User: The target is an FMN-dependent NADH:quinone oxidoreductase from Bacteroidota: MKNILHIISSARGEKSYSNQLSSAILEKLLQKGNINKITLRNLVKDAPPYADEVSIHEFYKHPELYDEQSGQLLSYANLIVDEVREADIIVIGTPVFNLGISTPLKAWLDQLIRVGITYVFDEQWNRVGQLKGKKVYLAVASGGRSAEGSPDYISAYLADVFRSYAGITDVETYRIEGTMENGFTADYESILKDFNSVNEML
The starting design is an 83-residue minibinder: GKTIEITYRLDGAVITLTFSPAESDVKLIEEIYRRPGPEGVVTEDGVFTPDELEAELEKLEDDMARMIALAVVKYLKRLIDAQ
How does it sit?

Advisor: All structures and binding outcomes here are computed predictions, not laboratory measurements. The binder's second strand pairs with a target strand, its T16 and T18 making backbone hydrogen bonds to target N36, I38 and L40. Its third helix runs from the target's G13–E14 loop along the helix carrying L26, E27 and L30.

User: The first mutant has E5Y, V14F and D63S. Binder E5 and V14 only graze the target, while D63 hydrogen-bonds to the backbone of target E14, near its like charge. What happens?

Advisor: Computed binding drops sharply, and no reliable pose emerges. Losing D63's hydrogen bond may outweigh any relief of repulsion, though the new aromatics could also be responsible.

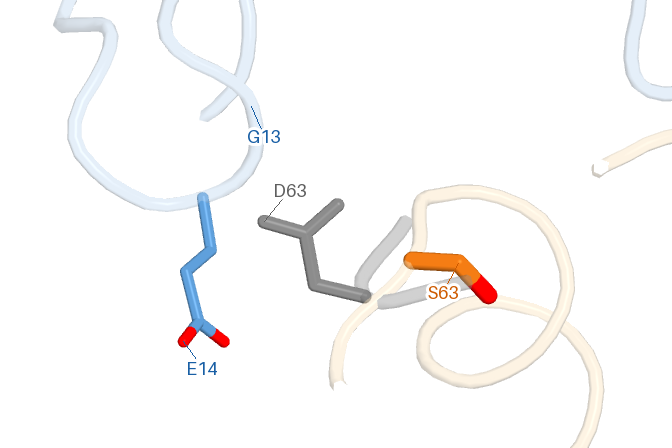
D63S overlaid on the earlier pose near target G13 and E14, with the old side chain gray, the new one orange and target residues blue. These views use one predicted model apiece and draw its polar contacts as dashes; only those that persist from model to model count as bonds in the text.

User: What about T18V and A71I? Binder T18 lies against target T39, and A71 against target E27.

Advisor: This mutant is predicted to bind more tightly and becomes the current lead. V18 keeps the backbone pairing and adds target K37, I71 reaches target S23, and binder I68 gains target L40. More nonpolar surface probably fills the interface better.

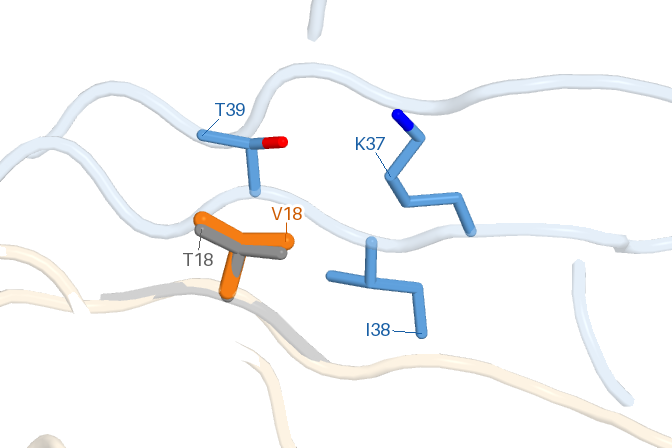
T18V beside target K37, I38 and T39.

User: Next come T16M, D62R and Y75L. Binder T16 rests on target K37, D62 on K45, and Y75 on L30.

Advisor: The set is predicted to be very harmful, leaving no trustworthy pose. Arginine beside target K45 would bring positive charges together, one plausible cause.

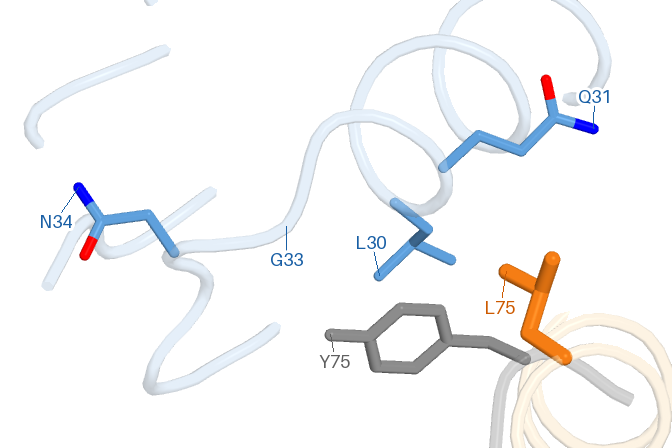
Y75L near target L30 and Q31.

User: And G1M, V18T and A22P? Binder G1 brushes target D46, V18 touches target K37 and T39, and A22 has no lasting contact.

Advisor: They are predicted to be harmless, with no real gain, so the current lead stays. T18 loses target K37 but keeps the backbone bonds, while M1 and P22 contribute little contact. This hints that A71I drove the earlier improvement.

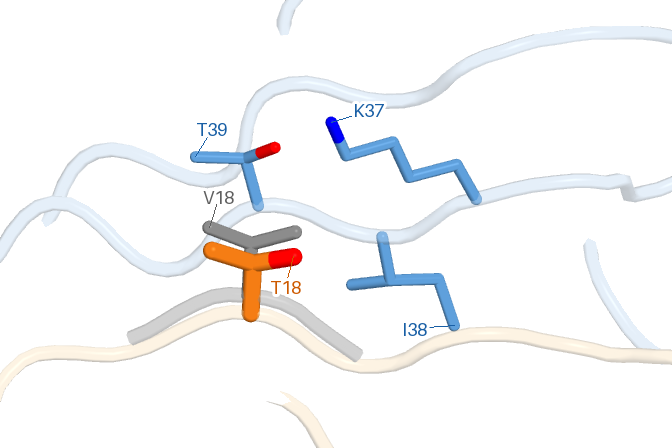
V18T beside target K37, I38 and T39.

User: How about V18A, D62N and D63W? Binder V18 lies on the target strand, D62 meets target K45, and D63 sits against target G13 and E14.

Advisor: Computed binding falls steeply, with no dependable placement. Two neighboring acids disappear, and tryptophan may be too bulky for the target loop, but the effects cannot be separated.

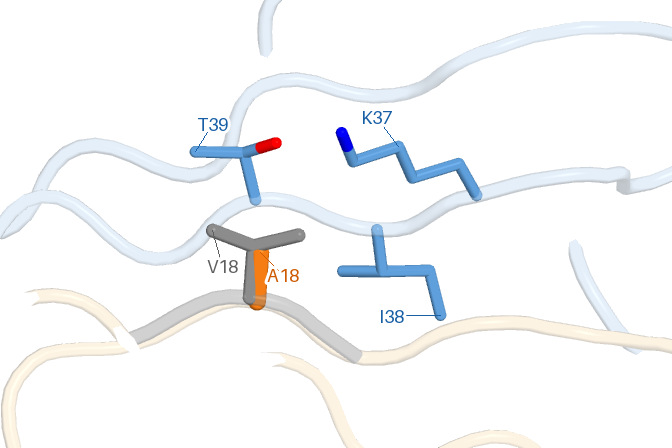
V18A beside target K37, I38 and T39.

User: Take L17F, D62A and I68L. Binder L17 contacts target I38, D62 meets K45, and I68 lies against H6, L26 and L40.

Advisor: Together they are predicted to destabilize the complex greatly. F17 adds target L40, but L68 loses L26, A62 leaves K45, and binder D63 loses its hydrogen bond. The start of the binder helix seems to come loose.

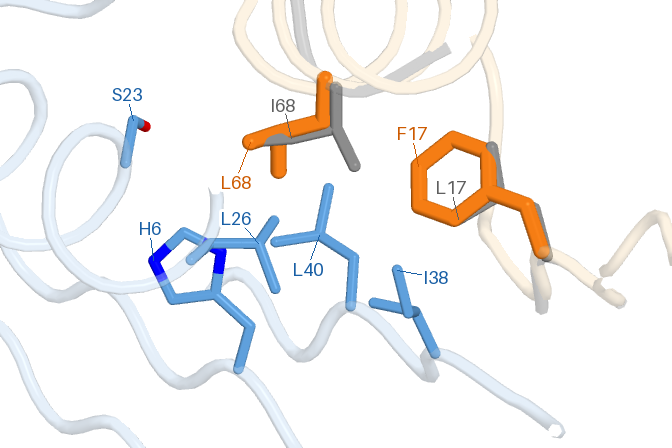
I68L and L17F among target H6, L26, I38 and L40.

User: What of A13Q, Y33Q and Y75F? Of these binder residues, only Y75 consistently touches the target, at L30.

Advisor: Computed binding goes up, and this mutant becomes the current lead. F75 contacts both target L30 and Q31, while the glutamines stay off the interface. A ring without the hydroxyl may suit this leucine patch, although the glutamines could help indirectly.

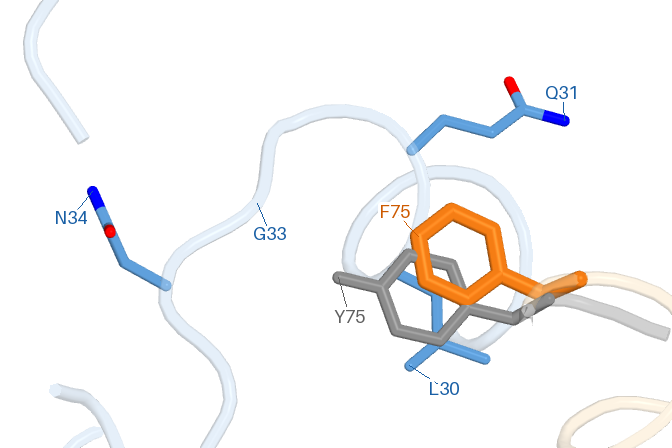
Y75F near target L30 and Q31.

User: Now M64F, I68A and F75D. Binder M64 nestles among target I8, G13, E14 and N19, I68 against H6, L26 and L40, and F75 against L30 and Q31.

Advisor: This mutant is predicted to bind more weakly. F64 shifts toward target H6, L40 and N42, A68 retains only L40, and D75 only L30. Binder R78 also loses a salt bridge to target E27. Shrinking one hydrophobic side chain and charging another probably outweighs the new contacts.

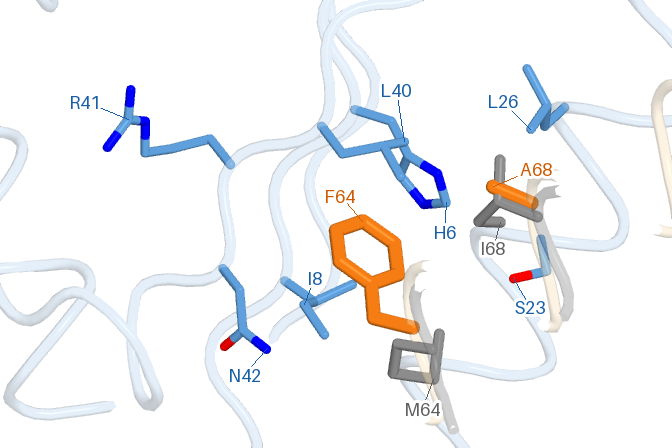
M64F and I68A among target H6, I8, L26, L40 and N42.

User: What follows from F19Y, D62G and I71V? Binder F19 touches target L40, D62 forms a salt bridge with K45 in the current lead, and I71 spans S23 and E27.

Advisor: Computed binding goes far down. Y19 keeps target L40, but G62 gives up the salt bridge and the shorter V71 loses target S23. Either loss could loosen the helix.

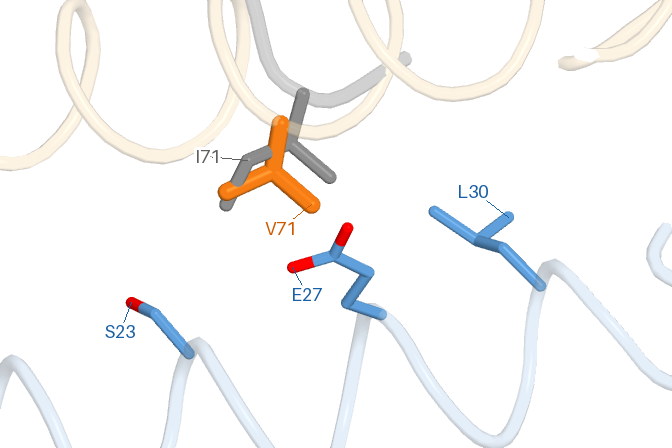
I71V near target S23, E27 and L30.

User: And I15V, L17I and A65G? Binder L17 rests on target I38, while I15 skims target I35 and its neighbors, and A65 skims L40.

Advisor: These small changes are predicted to be very harmful. I17 hardly reaches target I38, binder D62 slips from target K45, and binder I68 from target L40. Altered branching may spoil the strand's fit, and glycine may weaken the helix.

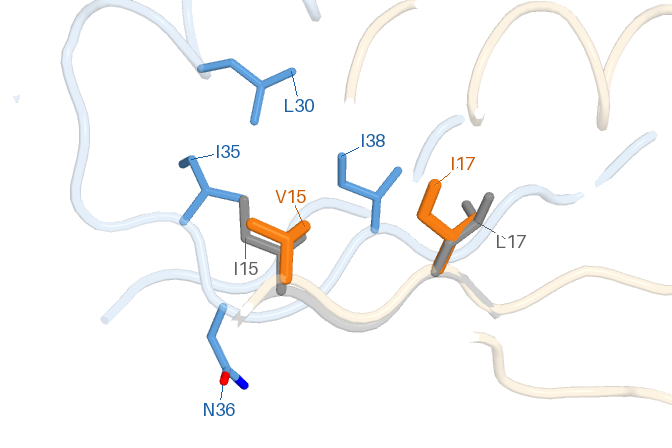
I15V and L17I beside target L30, I35, N36 and I38.

User: Consider D62Q and R78M. Binder D62 and R78 form salt bridges with target K45 and E27, respectively.

Advisor: The pair is predicted to weaken binding greatly. Both bridges vanish, with Q62 only brushing target K45 and M78 brushing Q31. Every replacement of D62 so far accompanies a large predicted loss, suggesting its charge matters, though it never changes alone.

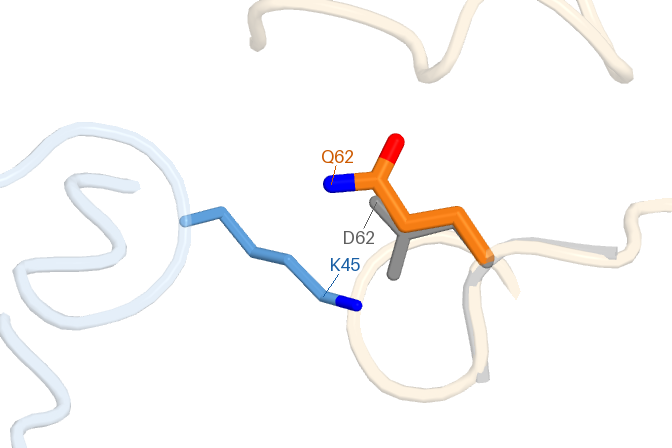
D62Q beside target K45.

User: What about M64Y, R66A and F75M? Binder M64 lies between target I8 and the G13–E14 loop, R66 bridges to E14, and F75 covers L30 and Q31.

Advisor: Much weaker binding is predicted. Y64 keeps only target I8, A66 loses contact, and binder D63's hydrogen bond goes. M75 still reaches target L30 and Q31 and adds E27, so the trouble more likely lies at the loop.

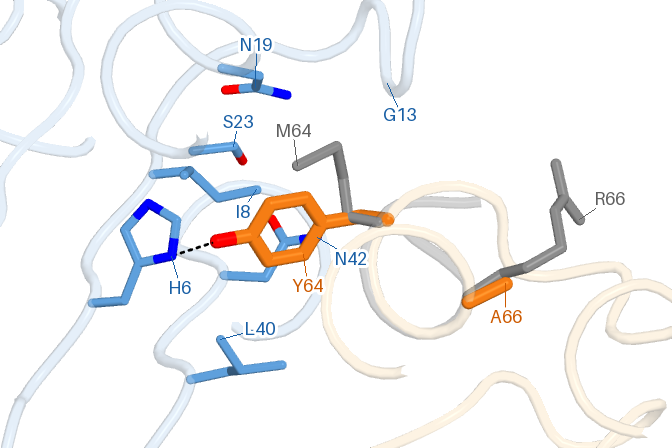
M64Y and R66A with target I8, G13, N19 and nearby residues.

User: Next are I4V, D11N and M67R. Binder I4 and D11 are off the interface, and M67 leans on target E14.

Advisor: They are predicted to stabilize the complex, making this mutant the current lead. V4 and N11 remain away from the target, R67 only grazes target E14, Q20 and S23, and binder R78 loses its bridge to target E27. The contacts do not explain the gain.

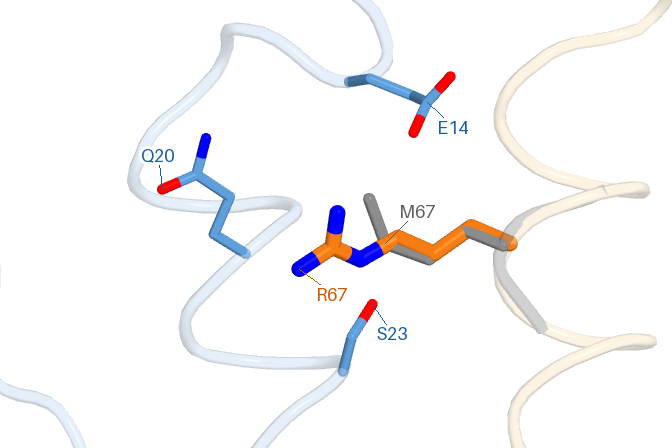
M67R near target E14, Q20 and S23.

User: How do A22I and R66A fare? Binder A22 brushes target K45, and R66 pairs with target E14.

Advisor: Computed binding goes down. I22 still only brushes target K45, while A66 has no lasting contact. The missing salt bridge is the likeliest cause.

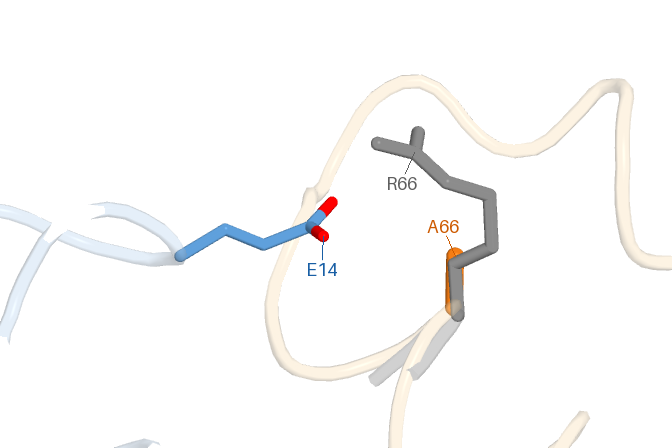
R66A beside target E14.

User: And T7I with R67M? Binder T7 is off the interface, and R67 lightly touches target E14, Q20 and S23.

Advisor: Computed binding is essentially unchanged, and the current lead stays. I7 makes no lasting contact, and M67 settles back against target E14. Arginine here therefore seems dispensable, and may not account for the earlier gain.

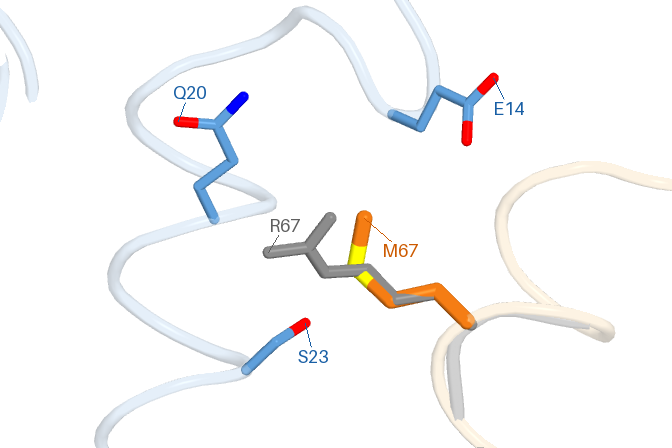
R67M near target E14, Q20 and S23.

User: What about R66E, I71F and V72A? Binder R66 bridges to target E14, I71 contacts S23 and E27, and V72 skims L30 and I38.

Advisor: The combination is predicted to be strongly destabilizing, and the binder finds no convincing position. Glutamate would repel target E14, and phenylalanine may crowd the target helix.

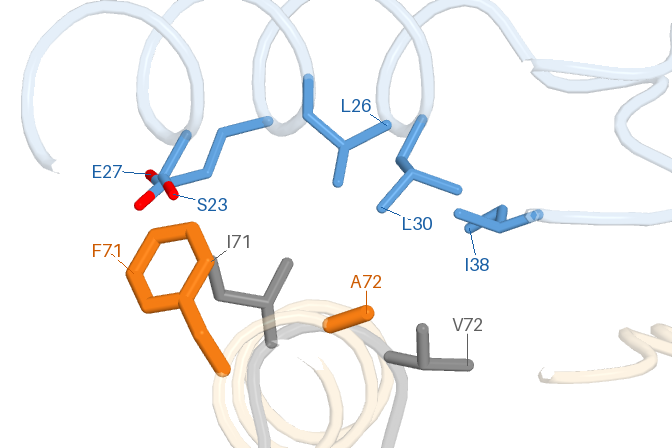
I71F and V72A among target S23, L26, E27, L30 and I38.

User: Take T16W and F75Q. Binder T16 makes backbone bonds to target N36 and I38, and F75 lies against L30 and Q31.

Advisor: This mutant is predicted to bind more weakly. W16 keeps the backbone bonds and adds target K37, while Q75 loses Q31. A polar amide probably covers target L30 less well than a ring does.

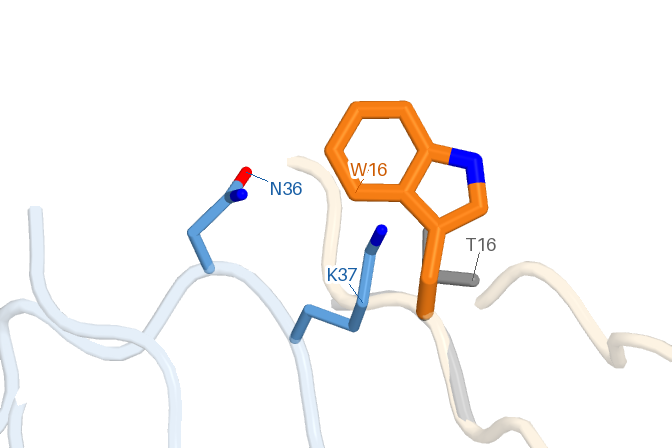
T16W beside target N36 and K37.

User: And I15K, R67T and F75L? Binder I15 grazes target L30, I35, N36 and I38, R67 grazes E14, Q20 and S23, and F75 touches L30 and Q31.

Advisor: Computed binding plunges. K15 loses contact, T67 stays peripheral, and L75 keeps only target L30. Binder L17 and F19 also leave target I38 and L40, so a charge near this hydrophobic patch may disturb the strand.

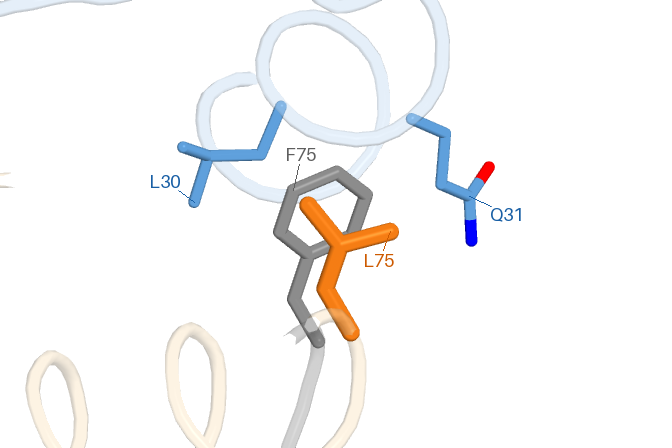
F75L near target L30 and Q31.

User: Which design is best overall, and what does this target want?

Advisor: The best carries I4V, D11N, A13Q, T18V, Y33Q, M67R, A71I and Y75F. It has a confidently modelled interface and is predicted to bind far more tightly than the start.
Its sequence is: GKTVEITYRLNGQVITLVFSPAESDVKLIEEIQRRPGPEGVVTEDGVFTPDELEAELEKLEDDMARRIALIVVKFLKRLIDAQ

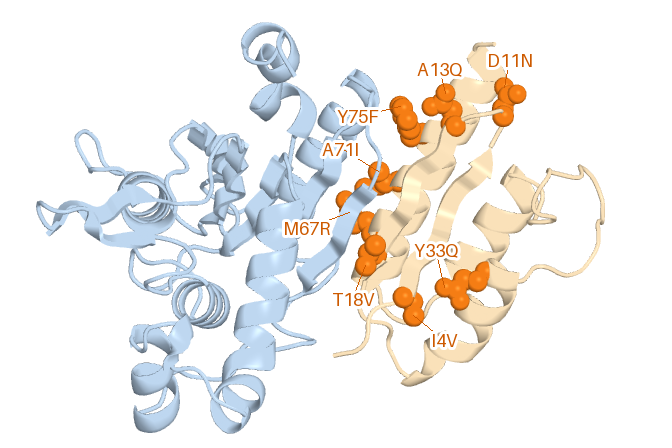
The final complex, with the target pale blue, the binder pale orange and side chains that differ from the start as orange spheres.

The predictions favor a binder strand whose positions 16 and 18 pair with the backbone of target N36, I38 and L40, with hydrophobic L17 and F19 against target I38 and L40. Valine or threonine serves at binder 18.

Along the binder helix, they favor flexible M64 by target I8 and N19, I68 against target H6, L26 and L40, isoleucine at 71 across target S23 and E27, and phenylalanine at 75 over target L30 and Q31. Binder 67 accepts methionine or arginine. Around the helix's start, they favor binder D62 facing target K45, D63 bonding to the backbone of target E14, and R66 pairing with that glutamate's side chain.

They argue against removing or reversing those charges, placing aromatics at binder 64 or 71, shrinking 68 or 71, and putting small polar or charged side chains at 15 or 75. Because the mutations come in groups, each preference remains an inference.